Q: The target is a restriction system protein Mrr-like N-terminal domain-containing protein from Pseudomonadota.

Target sequence: MAIPDYQTLMLPVLRLAATGEQRVADAAKRIADDLGLSPDEREEMLPSGRQRLLHNRIHWAKFYMSKAGLVTSPKRARFIATDAGRALLASNPARIGVNELKDYVDFREFYSGQKSADDDAAPAAIPPSAETGTPEEQIEAAYQAVQSAPPRGTAGTHHPK

Starting minibinder: SKKTRKLLKKMFRLLYLFFEMFKEDYDGPEEPLDKFKKLYDKFKKSAKGNEESFVKSFKELYDIMQEMYDSQ

This is the structural model for those sequences.
């Protein structure tokens, strides 16, 4: 698979947002062209079939950057880089991901609230590859797994794992 | 099982995060947002060990999100 994960997409998305107002669909087309994605990669969907995987990953990249104050939405379905987003680009970063967003106080407050309420401080059961998926990708994978799990008390040889 | 319960709790947290992301750009009527929040709070209060009930409640909340998404 050649579609980058949502964290890898933060930098190219921010670069586009610094050139002017963007729609996710337009950013997706531009990034797909720049990466040379095949028709099959461009058409890859979430399991639900409701959104293209690339669009989903760009939308989540934008959302997390908005929580760090790097982009903003001047109107529905549009986003543009803020002064902070342009300043970050001017520092010529090699990568923007969640670890880099933690430099921003608003993002830290948002991110800490997500771990929130229940004393389940960090989900110890999340494998590293699952952390690279968007929340929607993770939900859809988990929901499929729950829907296909055998009933409890099935005789025999369910050796999960 | 314990693994299934942990997965279901994680799904619940991810669904709330999805709701927060969707809310940021949402410009439709408030009724579905309120319905989601009410159901989410009700489910959170009754989060016992019944896996069938958990999956049913999760699906109900997920369907509300999908309805709002599809109303674009």
């Amino acid at each position: 698979m050649a579609i980058p994960d949502y964290q890898t997409l933060m930098l190219p998305v921010l670069r586009l947002a610094a050139t002017g107002e963007q729609r996710v669909a337009d950013a997706a087309k531009r990034i797909a062209d720049d990466l040379g994605l095949s028709p099959d990669e461009r058409e890859e969907m979430l399991p639900s079939g409701r959104q293209r995987l690339l669009h989903n990953r760009i939308h989540w990249a934008k959302f997390y950057m908005s929580k760090a104050g790097l982009v903003t939405s001047p109107k529905r379905a549009r986003f543009i880089a803020t002064d902070a987003g342009r300043a970050l680009l001017a520092s010529n970063p090699a990568r923007i991901g969640v670890n880099e967003l933690k430099d921003y106080v608003d993002f830290r407050e948002f991110y800490s609230g997500q771990k929130s309420a229940d004393d389940d401080a960090a989900p110890a059961a999340i494998p590293p590859s699952a952390e690279t998926g968007t929340p929607e990708e993770q939900i859809e994978a988990a929901y499929q797994a729950v829907q296909s799990a055998p009933p409890r008390g099935t005789a025999g040889t369910h050796h999960p794992k | 099982s314990k693994k299934t319960r942990k997965l279901l709790k994680k799904m619940f947290r991810l669904l709330y995060l999805f709701f927060e992301m969707f809310k940021e750009d949402y410009d439709g009527p408030e009724e579905p947002l309120d319905k989601f929040k009410k159901l989410y709070d009700k489910f959170k209060k009754s989060a016992k060990g019944n896996e069938e009930s958990f999956v049913k409640s999760f699906k109900e909340l997920y369907d509300i999100m999908q309805e709002m998404y599809d109303s674009q």

A: Every structure and binding outcome here is predicted rather than measured.

Q: What do the binder mutations L17T and F18N do?

A: Both sit in helix 1, where L17 touches target W60, F63, F110, Q114 and P135, and F18 touches target W60, E136 and I139. The pair is predicted to diminish binding. T17 keeps only W60 and Q114, hydrogen bonding to the latter, and N18 loses I139. Small polar side chains probably cover this largely hydrophobic surface poorly. The starting design remains the template.

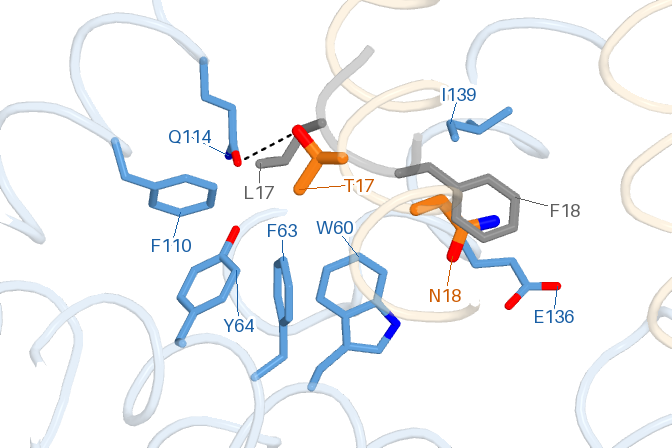
L17T and F18N near target W60, F63 and I139, with old side chains gray, new ones orange and target residues blue. Here and below, any dashes link polar atoms that lie close in one sampled model; only those that persist from model to model count as bonds in the text.

Q: How about M21L, E24H and D70M?

A: M21 lies against target H59, W60 and F63, while E24 touches F63 and hydrogen bonds to target S66. In helix 3, D70 forms a salt bridge with target R50. This mutant is inferior by the score. The binder shifts, L21 loses H59, H24 loses S66, and M70 meets R50 without a charge pair. Any of these losses could contribute.

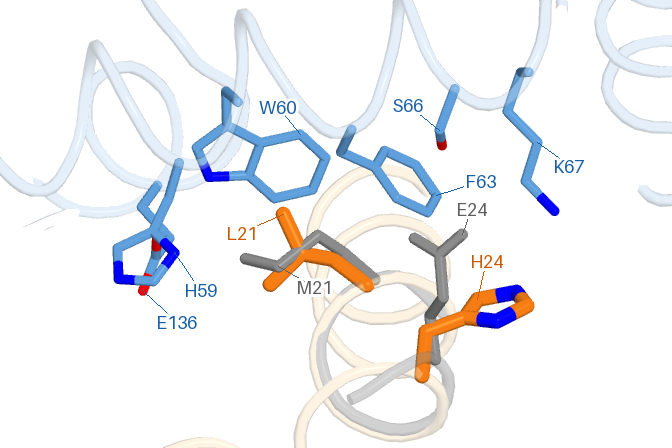
M21L and E24H beside target H59, W60, F63 and S66.

Q: And R13V, L15A and E24D?

A: R13 grazes target Q114, L15 rests on target I139, and E24 meets target F63 and S66. The mutations are predicted to be tolerated, and the template stays. A15 loses its contact and D24 makes only glancing ones, but V13 reaches target A124. As the binder shifts, its Y16 meets target F110 and its D27 pairs with target R23, perhaps compensating.

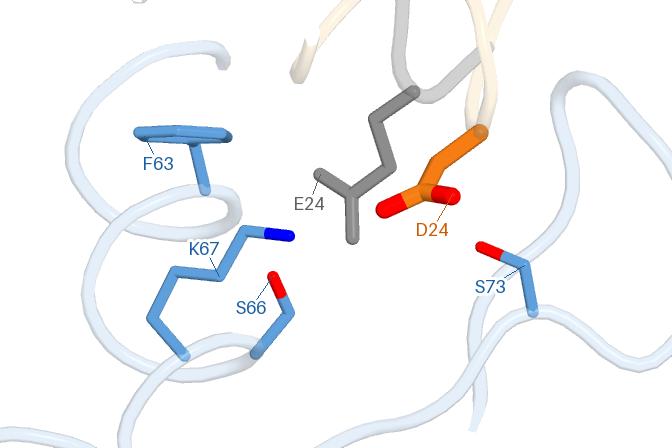
E24D with target F63, S66, K67 and S73.

Q: What happens with M21W and V55F?

A: M21 contacts target H59, W60 and F63, and V55 in helix 3 brushes target V146. The mutant is expected to be a weaker binder. W21 keeps the same partners and F55 leans on V146, but the binder moves and its F18 leaves W60. The added bulk may disturb the fit.

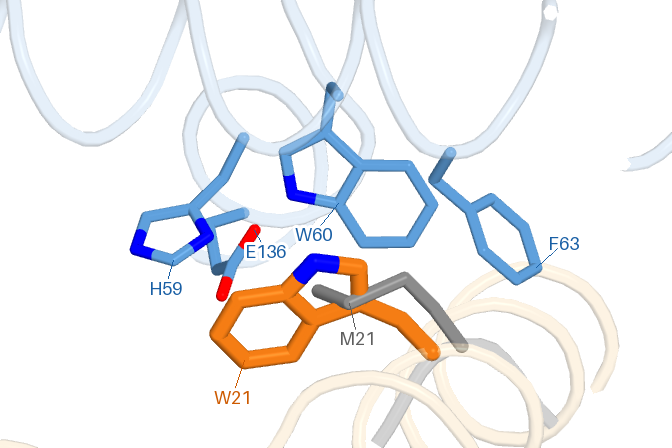
M21W among target H59, W60, F63 and E136.

Q: What about L8Y alone?

A: L8, early in helix 1, touches target V146. The score is essentially unchanged, so the template keeps leucine. Y8 touches V146 too, suggesting that either side chain can supply this contact.

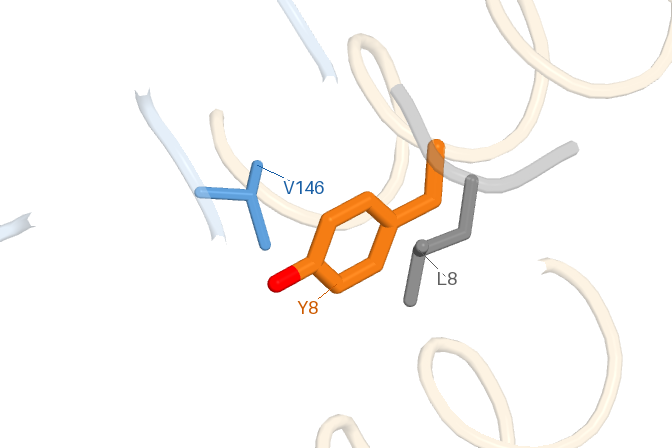
L8Y next to target V146.

Q: What does D25S do?

A: D25, at the end of helix 1, forms a salt bridge with target K62. The mutation is predicted to boost binding greatly, and this mutant becomes the template. S25 hydrogen bonds to K62, while neighboring binder Y26 gains hydrogen bonds to target Q51 and H59. In this background, the smaller residue may let the adjoining loop settle against the target.

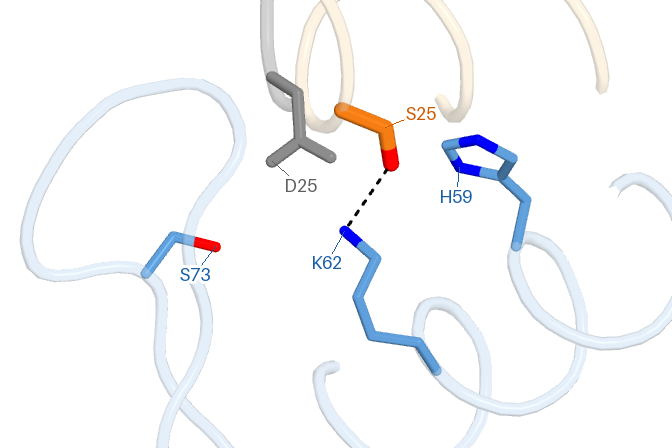
D25S near target H59, K62 and S73.

Q: How do T4I and E24Q compare with that template?

A: T4 has no lasting target contact. E24 touches target F63, hydrogen bonds to target S66 and here pairs with target K67. The mutant is superior by the score, and both mutations are carried forward. I4 still has no steady partner, while Q24 hydrogen bonds to target K62 and S66. The amide may suit this polar patch, but its effect cannot be separated from that of I4, which could favor the helix.

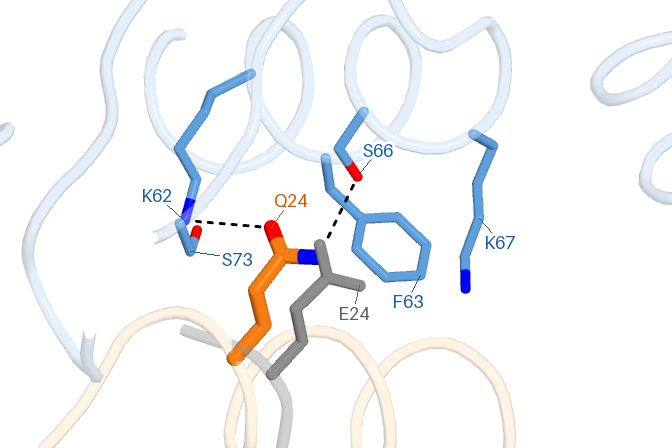
E24Q beside target K62, F63, S66 and K67.

Q: What of L7F and L33Y?

A: L7 now lies against target P123 and I126, and L33 in helix 2 skims target R76. Predicted binding is about the same, and neither is kept. F7 touches target A142 instead, and Y33 has no stable contact, which looks like an even trade.

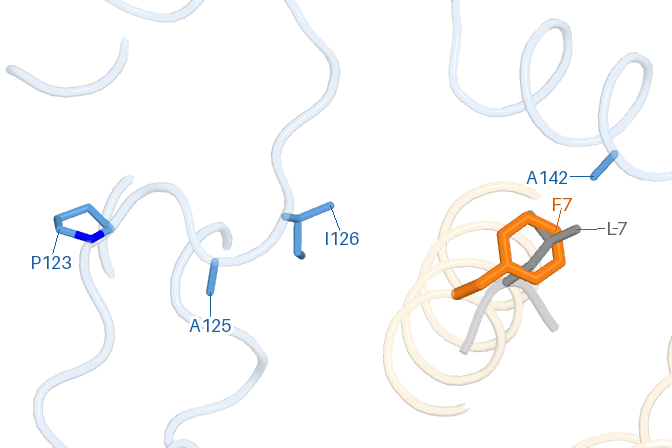
L7F with target P123, I126 and A142.

Q: And K10A, M21F and Y62M?

A: K10 grazes target Q138, and M21 sits on target H59, W60 and F63. In helix 3, Y62 contacts target I139, E140 and Y143, hydrogen bonding to E140. The combination is predicted to be severely damaging. A10 makes no contact, F21 keeps its neighbors, and M62 moves to target R50 as the binder shifts. Binder S25 also loses its bonds to target H59 and K62. Removing the tyrosine while enlarging position 21 may unseat both helices.

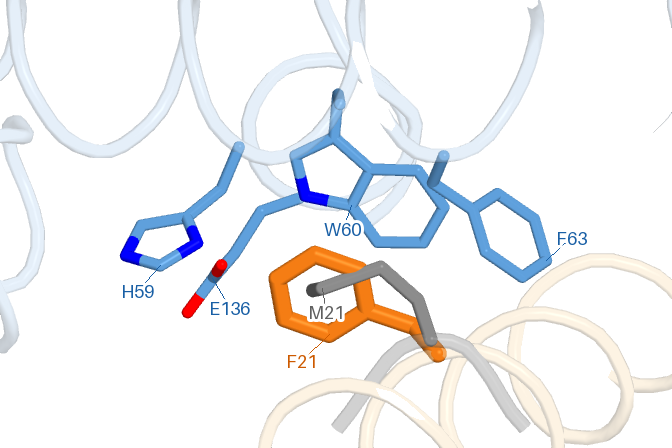
M21F against target H59, W60 and F63.

Q: What comes of F19Y, S25D and D27E?

A: F19 has no steady partner, S25 hydrogen bonds to target H59 and K62, and loop residue D27 touches target R76. This mutant is expected to be a stronger binder and becomes the template. Y19 stays off the target and E27 keeps R76. D25 retains the H59 bond and restores the K62 salt bridge. Having both may help, so the preference at 25 seems to depend on context, though the other mutations could be responsible.

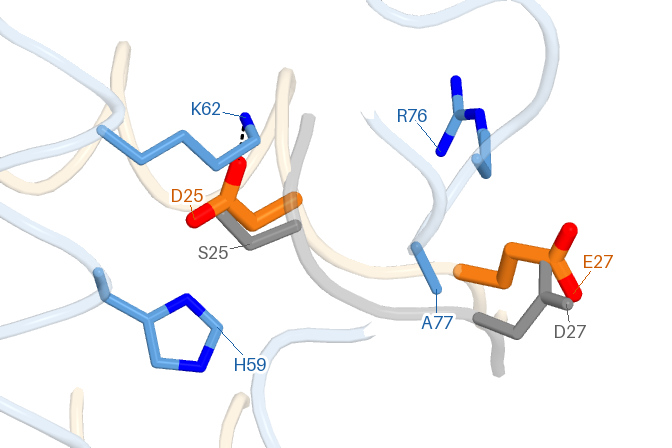
S25D and D27E near target H59, K62 and R76.

Q: What if Q24E and E27D come together?

A: Q24 hydrogen bonds to target K62 and S66, and E27 rests on target R76. The mutant is level by the score, leaving the template unchanged. E24 forms a salt bridge with K62 and bonds to target S73 and the A77 backbone, while D27 pairs with R76. Exposed charge pairs may gain little over their interactions with water.

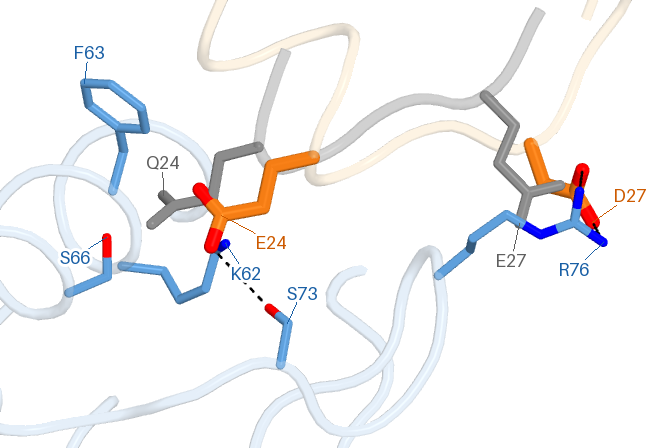
Q24E and E27D with target K62, S66, S73 and R76.

Q: How do M11D, M21F and Q24T fare?

A: M11 touches target Q138, I139 and A142, M21 touches target H59, W60 and F63, and Q24 bonds to target K62 and S66. Together they are predicted to diminish binding. D11 scarcely reaches A142, and T24 touches F63 without the hydrogen bonds. F21 keeps its partners, but binder F18 loses W60. A short, charged side chain probably suits position 11 poorly, although the blame may be shared.

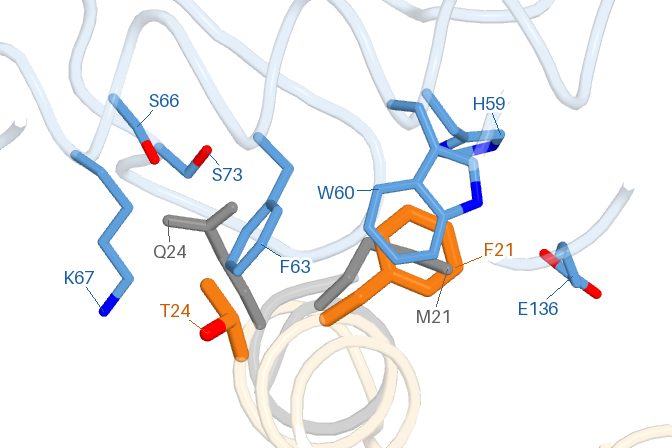
M21F and Q24T beside target H59, W60, F63 and S66.

Q: What about F12I, F22M and P32L?

A: Neither F12 and F22 in helix 1 nor P32 in helix 2 holds a target contact. The set is predicted to be advantageous and enters the template. I12 and L32 remain off the target, and M22 only brushes target R76, so their contacts do not explain the gain. Elsewhere, binder I4 reaches target V146 and binder R13 bonds to the target F110 backbone. The binder's own packing may have changed.

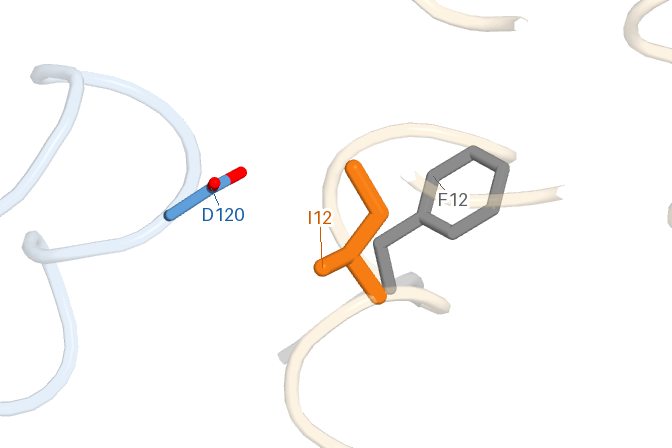
F12I with target D120.

Q: And L14N, Q24E and D25S?

A: L14 lies on target P135, Q138 and I139. Q24 engages target K62, F63, S66 and A77, and D25 engages target H59 and K62. These mutations are predicted to be tolerated, without displacing the template. N14 keeps its neighbors and hydrogen bonds to Q138, E24 forms salt bridges with target K62 and K67, and S25 makes only faint contacts. Gains at 14 and 24 may offset the loss at 25.

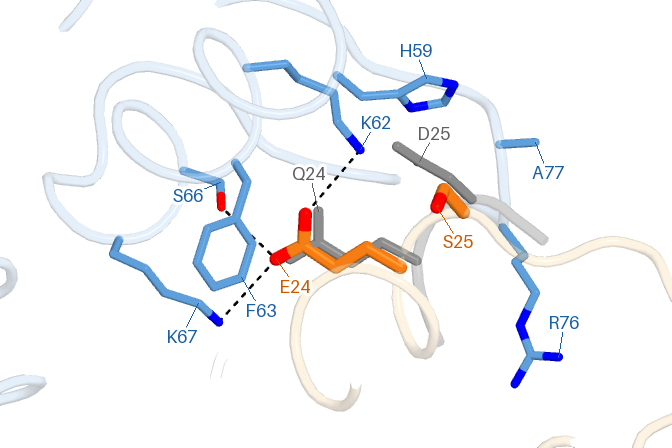
Q24E and D25S near target H59, K62, S66 and K67.

Q: What does D70Y do?

A: D70 has a salt bridge with target R50. Predicted binding hardly changes, and the template stays. Y70 has no lasting contact, but binder Q66 gains a hydrogen bond to R50, so the salt bridge appears dispensable.

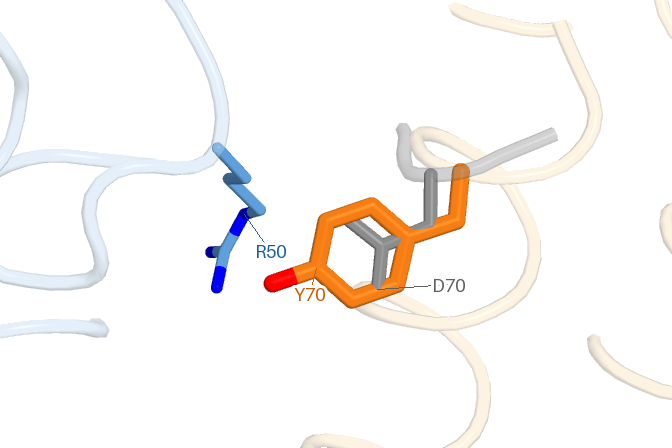
D70Y beside target R50.

Q: How about I4L, F18V and M21R?

A: I4 touches target V146, F18 touches target W60 and E136, and M21 touches target H59, W60 and F63. The mutant is expected to bind about as well as the template, which is retained. L4 loosens from V146, and V18 keeps only W60. R21 preserves methionine's contacts, hydrogen bonds to H59 and forms a salt bridge with E136. Its flexible stem probably stands in for methionine, while its charge may offset the lost packing.

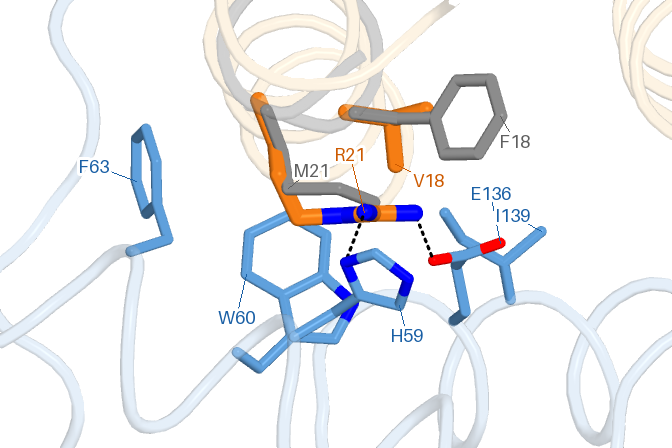
M21R and F18V among target H59, W60, F63 and E136.

Q: Which design ranks highest overall?

A: It is the template carrying T4I, F12I, F19Y, F22M, E24Q, D27E and P32L, with position 25 back at aspartate. It is far superior to the start by the score, and its interface is predicted with confidence.

Its sequence: SKKIRKLLKKMIRLLYLFYEMMKQDYEGPEELLDKFKKLYDKFKKSAKGNEESFVKSFKELYDIMQEMYDSQ

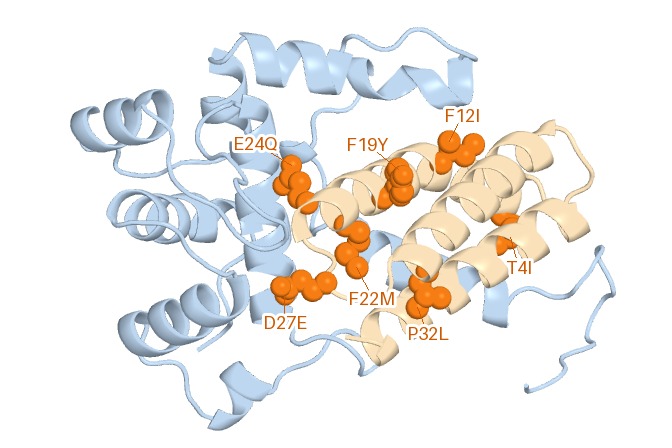
The whole final complex, with the target pale blue, the binder pale orange and side chains that differ from the start as orange spheres.

Q: What does this target want from a binder?

A: The predictions favor a mostly hydrophobic face on helix 1. Binder M11, L14 and L15 gather around target I139, while binder L17, F18 and M21 cover the patch around target W60. Position 21 seems to suit a long, flexible side chain such as methionine or arginine. On helix 3, aromatic F58 and Y62 meet target Y143, with Y62 also hydrogen bonding to target E140.

At binder positions 24 to 27, the predictions favor polar or acidic side chains and backbone bonds that engage target H59, K62, S66 and R76, though extra salt bridges bring no assured gain. Positions away from the interface also appear to matter. The mutations to avoid, each seen only in combination, are small polar residues at 17 and 18, aspartate at 11, leucine or aromatics at 21, and loss of the tyrosine at 62.